Sequence changes in a minibinder against a DinB family protein

The target is a DinB family protein from an Omnitrophica bacterium, and the sequence used may be a single domain of it.

Target sequence: MTVQEHLKASFVLPDFMMEHYLMDLSDEDLMVRPLPVINHFKWQLGHLVQGEHSHMNELKFRRMPELPEGFADLFTKETAKIDDPAFFPSKESLVETMTEQRKGTLQILDGLSESDLESETPEAIRYFGPKVGNVFSGEVIHWMLHVGQLTVLRKYLGKQTF

The binder is a 70-residue minibinder with three helices.

Starting sequence: MFNLSKEELRAILRDILDRLRDGSEDLSYQEILRLSAPGAIIIIFLEDRGDVDIAKDEDIVEFLKKSNDI

Predicted complex (target, then binder):
Amino acid sequence: MTVQEHLKASFVLPDFMMEHYLMDLSDEDLMVRPLPVINHFKWQLGHLVQGEHSHMNELKFRRMPELPEGFADLFTKETAKIDDPAFFPSKESLVETMTEQRKGTLQILDGLSESDLESETPEAIRYFGPKVGNVFSGEVIHWMLHVGQLTVLRKYLGKQTF
Amino acid sequence: MFNLSKEELRAILRDILDRLRDGSEDLSYQEILRLSAPGAIIIIFLEDRGDVDIAKDEDIVEFLKKSNDI
């Protein structure tokens, strides 16, 4: 198994869990804070999607699909405290955007050689690690972190957890 | 994870929370991610079986608070 094949396979778990954990949650459910200090999941999902878009574009191999106009302005440290549902995209729009961006990530990864994956990570995103392959594994782990947060919301709403 | 007892899972979670708490200013982003992702998974397993109440565990609440912005 190549590094490329391994990295592609590693997205299966966060993709599966996110899809199944969101399936039975309403748009309104995603605005709920399980505890006052926890960001609502609309913000967390948009944060993940914006982060993935930015990280993949920083690699400068292939351009990610465009985000909806104004998307990045919706998911900042300052907007995490906003509780007005009208400020944020619908659940449907967020899931559609998430799916499209992940297709872009996997298309970039599919085009990378083992030598590309071993190359030096761009300075702007080197916090993922020294090699380009670390950006992909870091993205997988980042999504899993927020899958865990979604479990907290699900418990709070009385939903079944996986 | 299927071979670990709930005591072992709780012990691993406590170690992760302690390392995140005690080392937070000295940890790199990679180290934070590598500690935080297993913590989230362990929380899922323990919570699903009713072995932990997330809202009543101050260490889990602090973990979740710190993880929001990562």

The site considered on the target is mostly helical. It includes the stretch from G138 to Y156, the aromatic pair Y127 and F128, and a loop carrying L35, V37, I38 and N39. Every structure and binding outcome here is computed, and none comes from experiment.

Each mutant is built on and compared with the baseline, meaning the best design so far. The first baseline is the starting design, which the model cannot place on the target with confidence.

The mutant I44->V/E47->D/V61->A/I70->A is predicted to bind more loosely than the baseline. All four changes shorten binder side chains, two in helix 2, one in helix 3 and one at the chain's end. Neither design has a reliable placement, so contacts cannot explain the difference. The changes are dropped.

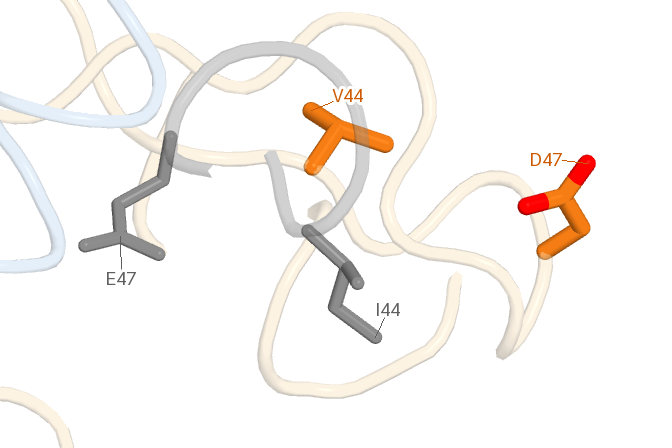
I44->V and E47->D, with the old binder laid onto the new pose and no target residue near enough to draw; close-ups show old side chains in gray, new ones in orange and target residues in blue. In every panel, a dashed line is a polar contact in that particular model; the text follows the consensus of the predictions, so the two can differ.

Given E47->D/A55->S/I60->V/V61->Q, the model expects improved binding. The binder now takes up a defined position. Its D47, in helix 2, lies against target T151 and T161, and its loop residue S55 meets target K155 and Y156. In helix 3, V60 touches target V152 and Q61 touches target L35. This comparison cannot credit any one change, and all four enter the baseline.

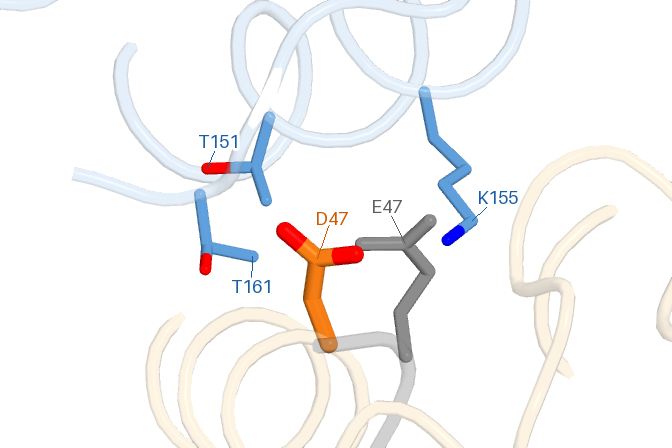
E47->D with target T151, K155 and T161.

In the Q30->G mutant, the predicted interaction with the target is strengthened. Binder Q30, in helix 2, rests on target Y127 and F128 and hydrogen bonds to the F128 backbone. Glycine instead forms a backbone-to-backbone hydrogen bond with Y127. Nearby, binder Y29 gains a hydrogen bond to target H142, binder R34 gains one to the target F128 backbone, and binder L33 reaches target L145. Removing the side chain probably lets this end of the helix sit closer. G30 is kept.

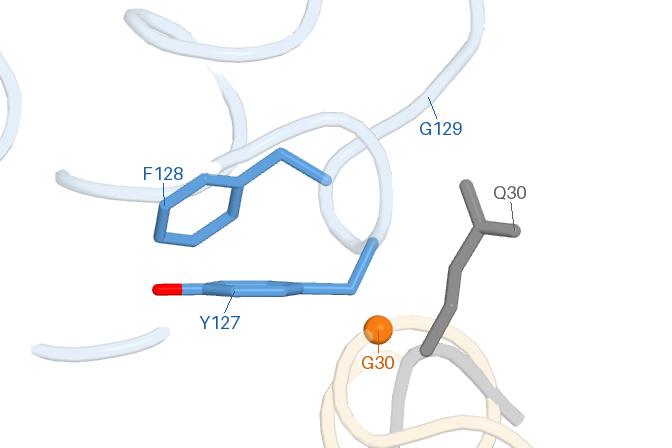
Q30->G with target Y127, F128 and G129.

What A40->V/Q61->N produces is far weaker predicted binding. In the baseline, binder A40 in helix 2 contacts target L145 and binder Q61 contacts target L35, whereas the mutant has no dependable placement. Branched valine may crowd a space suited to a methyl group, or the shorter asparagine may fall short of the target loop. Neither change is retained.

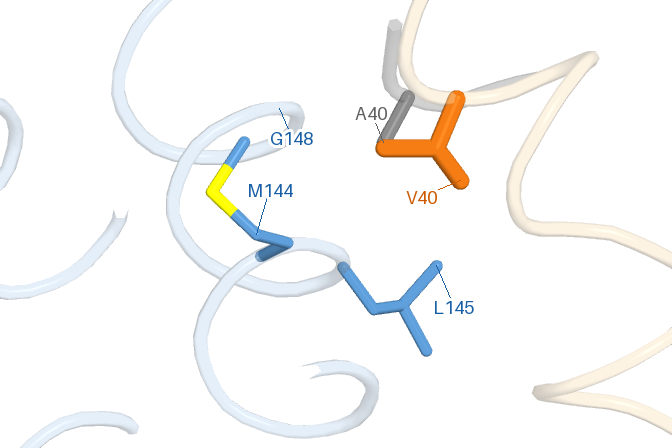
A40->V laid onto the earlier design's pose, with target M144, L145 and G148.

The G30->N/S67->D mutant is expected to show much weaker binding than the baseline. The model can no longer position the binder reliably. Asparagine restores a side chain where glycine approaches target Y127. In helix 3, binder S67 touches target L145 and hydrogen bonds to target Q149, so aspartate would put a charge beside a leucine. Either could be responsible, and the baseline stands.

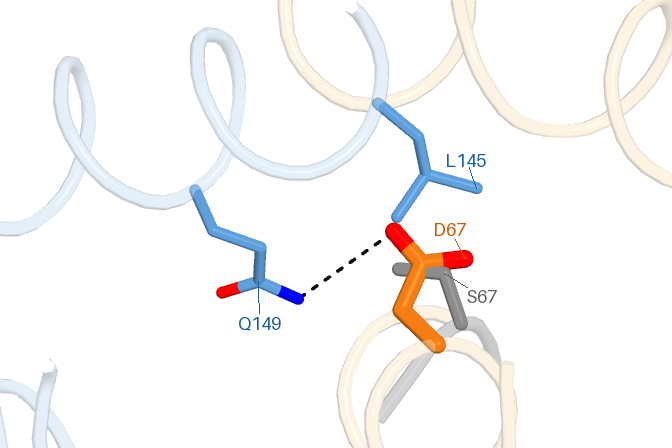
S67->D with target L145 and Q149.

Compared with the baseline, the binder carrying K65->R shows a loss of predicted affinity. The charge at this helix 3 position is conserved, but its contact moves from target L35 to V37. The backbone of binder S67 gains a hydrogen bond to target Q149, while binder L33 and I44 lose their respective contacts with target L145 and T151. The lost packing may outweigh the new bond. Lysine stays.

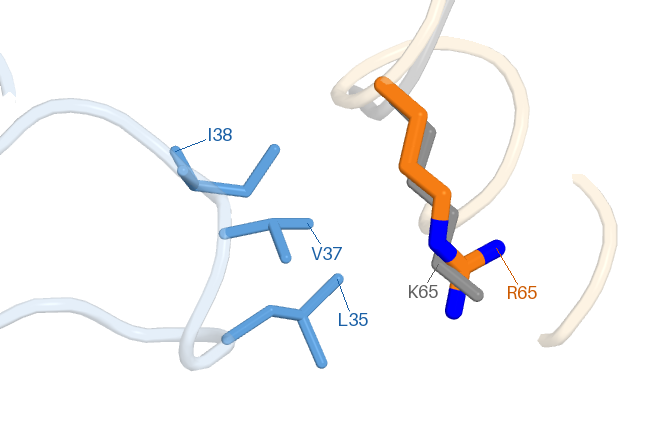
K65->R with target L35, V37 and I38.

The mutant Y29->K/I44->V is predicted to bind far more loosely than the baseline. Before the changes, binder Y29 lies against target Y127 and hydrogen bonds to target H142, and binder I44 contacts target M17 and T151. Afterwards no clear binding position emerges. Losing an aromatic ring and trimming a hydrophobic side chain could loosen helix 2 at two points, though their shares are unknown. Both are discarded.

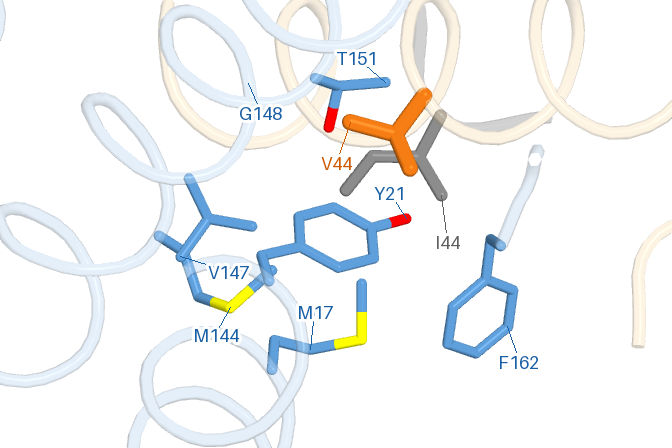
I44->V laid onto the earlier design's pose, with target M17, Y21, M144, V147, G148, T151 and F162.

Given Q61->M/N68->D, the model expects greatly diminished binding. It also loses confidence in where the binder sits. In the baseline, N68 in the binder's tail touches target I38 and hydrogen bonds to the backbone of target V37 and N39. Asparagine's side chain both donates and accepts hydrogen bonds, whereas charged aspartate only accepts, which may disrupt this arrangement. An effect of methionine beside target L35 cannot be excluded. The baseline is unchanged.

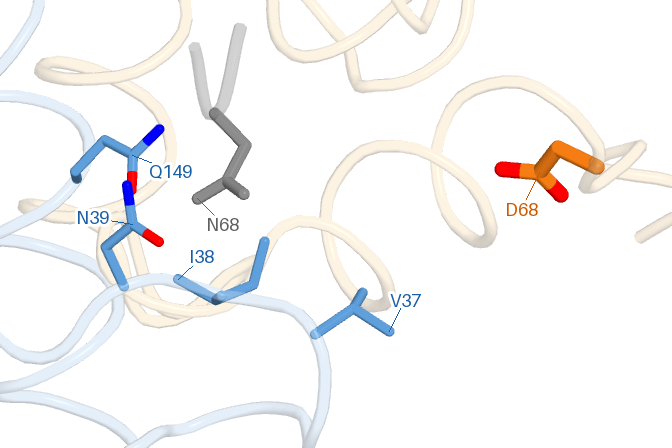
N68->D laid onto the earlier design's pose, with target V37, I38, N39 and Q149.

In the D47->E mutant, the modelled interaction is weakened. Binder D47 contacts target T151 and T161 and, in this baseline, forms a salt bridge with target K155. Glutamate keeps only the T151 contact, and binder S67 parts from target L145. Because this reversion preserves charge, it suggests that the shorter acid fits the local geometry better. D47 remains.

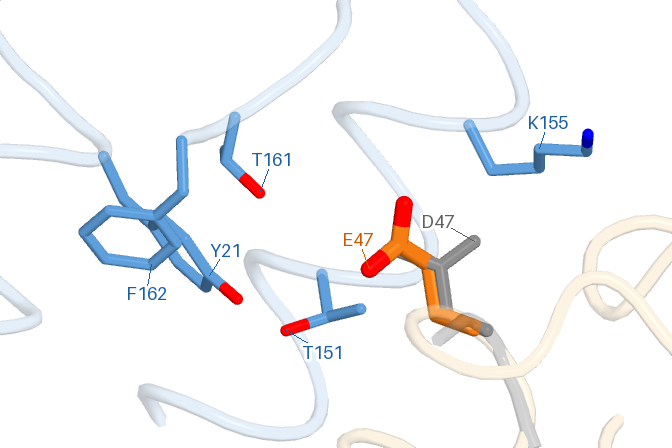
D47->E with target Y21, T151, K155, T161 and F162.

What D48->L/V60->L produces is much weaker computed binding. Binder D48, in helix 2, only grazes target T161 and F162, and binder V60 rests on target V152. With two leucines the placement becomes uncertain. Extra bulk at position 60 or the lost charge at 48 might be the cause, and neither change is carried forward.

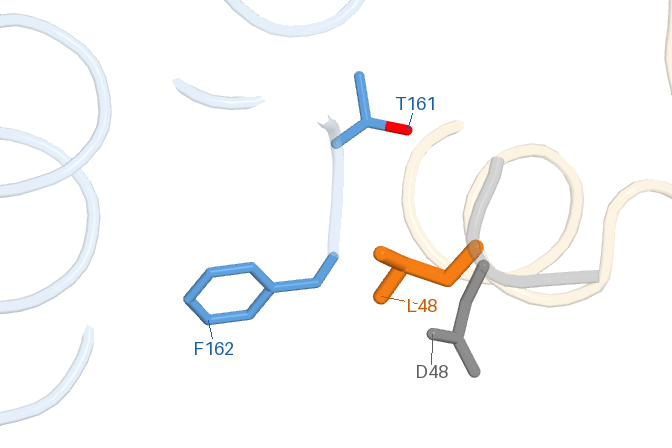
D48->L with target T161 and F162.

The S67->T mutant is expected to show far stronger binding than the baseline. Threonine preserves both the contact with target L145 and the hydrogen bond to target Q149. The contacts shift instead in helix 2, where binder Y29 gains target F128, binder R34 gains target I141, and binder L33 exchanges target L145 for G138. The added methyl group may seat the binder better while the hydroxyl keeps its polar partner. T67 joins the baseline.

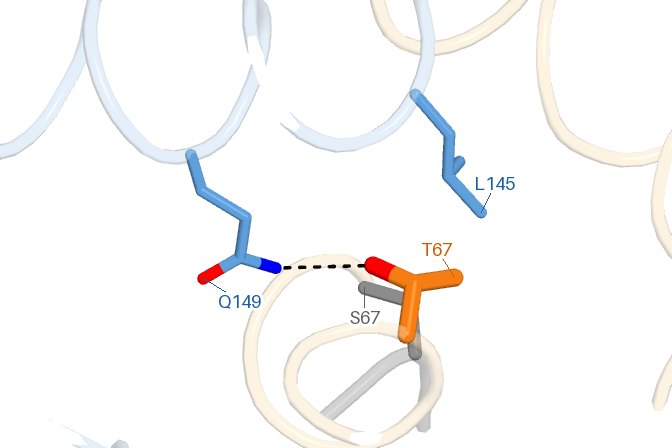
S67->T with target L145 and Q149.

Compared with the baseline, the binder carrying V60->I shows a large loss of predicted affinity. Both side chains merely brush target V152, so the direct contact does not explain it. However, the binder's nearby loop shifts: I54 leaves target T151 and K155 for target P34 and L35, and binder V52 meets target K155. Binder R34 also loses target I141. The extra carbon may therefore act by displacing the loop. V60 is retained.

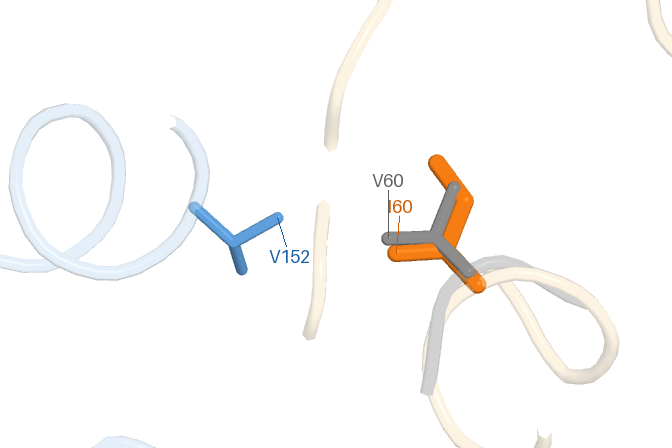
V60->I with target V152.

The change K65->R, now made on the baseline containing T67, is predicted to leave binding about level. Lysine and arginine both contact target V37 and I38 here. The contrast with the earlier loss suggests that the effect depends on how the rest of the binder is seated. The baseline keeps lysine.

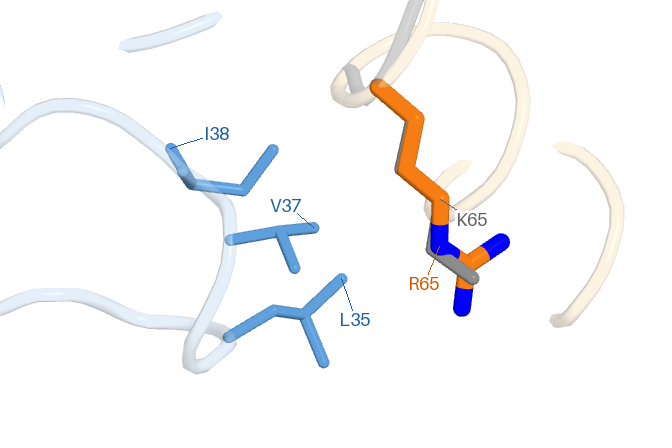
K65->R in the T67 background, with target L35, V37 and I38.

Given L33->E/A37->Q/A40->G/I44->V, the model expects sharply diminished binding. These positions line one face of binder helix 2. In the baseline, L33 nestles among target F128, G138, I141 and H142, while binder A37, A40 and I44 meet target I141, L145 and T151, respectively. The mutant cannot be placed reliably. Adding charge and polar bulk to this nonpolar face while trimming its other side chains plausibly spoils the fit, but the effects are not separable. All four are dropped.

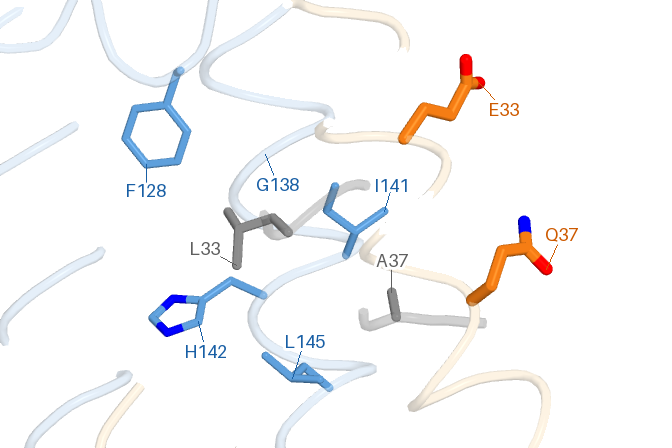
L33->E and A37->Q laid onto the earlier design's pose, with target F128, G138, I141, H142 and L145.

In the R10->K/S36->A mutant, the predicted interaction is strengthened. Binder position 10, in helix 1, has no consistent target contact with either residue. In helix 2, S36 lies against target L145, whereas A36 only skims it. The contacts do not account for the gain, although alanine's preference for helices could contribute. Both changes are kept.

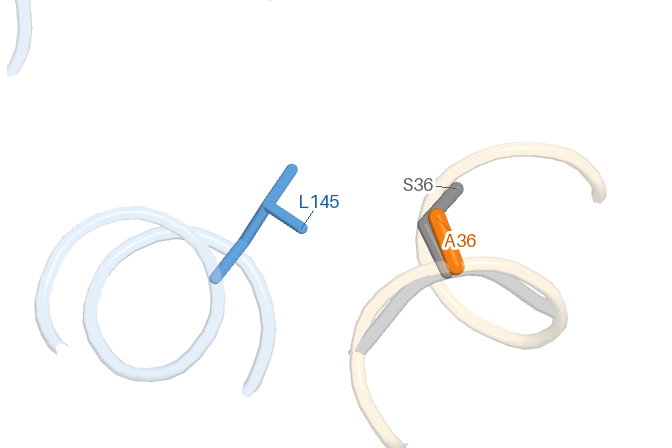
S36->A with target L145.

What L4->M/R34->E produces is essentially unaltered predicted binding. Binder position 4, in the opening loop, makes no lasting target contact before or after. Binder E34 lacks arginine's hydrogen bond to the target F128 backbone and scarcely reaches target I141. Binder A36 gains contact with target L145 as binder A40 and T67 lose it, and the salt bridge from binder D47 to target K155 disappears. These losses carry no evident cost, which cautions against treating every contact as essential. The changes are not adopted.

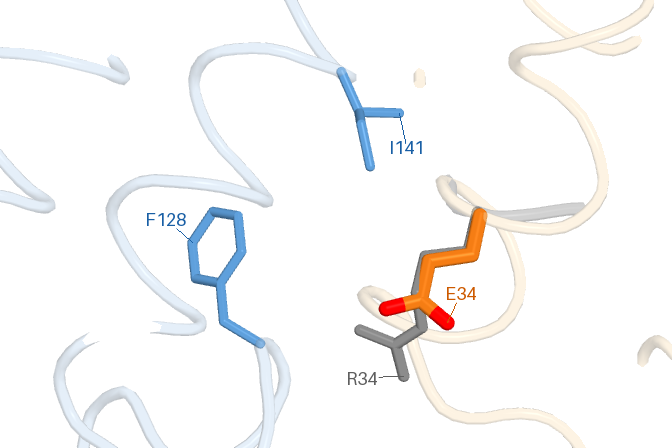
R34->E with target F128 and I141.

The best design overall carries R10->K/Q30->G/S36->A/E47->D/A55->S/I60->V/V61->Q/S67->T. It is predicted to bind far better than the starting design, and its interface is modelled with confidence.

Final sequence: MFNLSKEELKAILRDILDRLRDGSEDLSYGEILRLAAPGAIIIIFLDDRGDVDISKDEDVQEFLKKTNDI

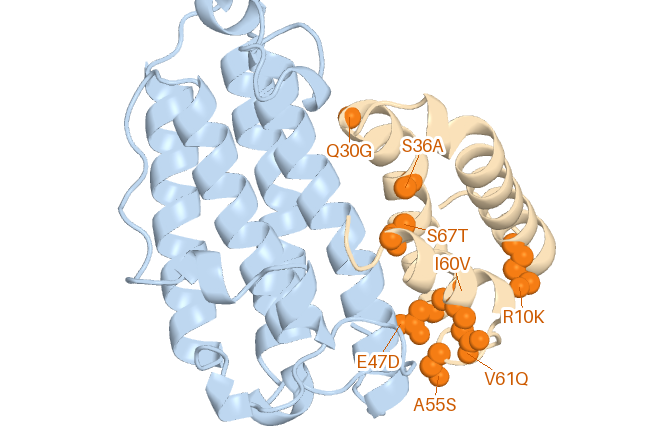
The whole final complex, with the target in pale blue, the binder in pale orange and side chains that differ from the start as orange spheres.

The predictions favor a binder that lays a largely nonpolar face of helix 2 along the target. At one end, aromatic Y29 and compact G30 meet target Y127, and hydrophobic L33 fills the space by target F128 and I141. Small A37 and A40 face target I141 and L145, followed by I43 and I44 against target T151. Apart from G30, support for these residues comes from contacts and combined changes. At binder position 47, near target K155, aspartate is preferred to glutamate.

In the rest of the binder, I54 and S55 cover target K155, and Q61, L64 and K65 meet the target loop. The predictions favor valine at binder position 60 and threonine at 67, where one side chain serves both target L145 and Q149. The tail adds hydrogen bonds from N68 to target N39 and from the I70 backbone to target H47, H142 and H146. The clearest things to avoid are glutamine at binder position 30, a longer acid at 47 and more bulk at 60. With less certainty, the predictions also disfavor charge at 29, 33, 67 or 68, resizing A37 or A40, and shortening I44.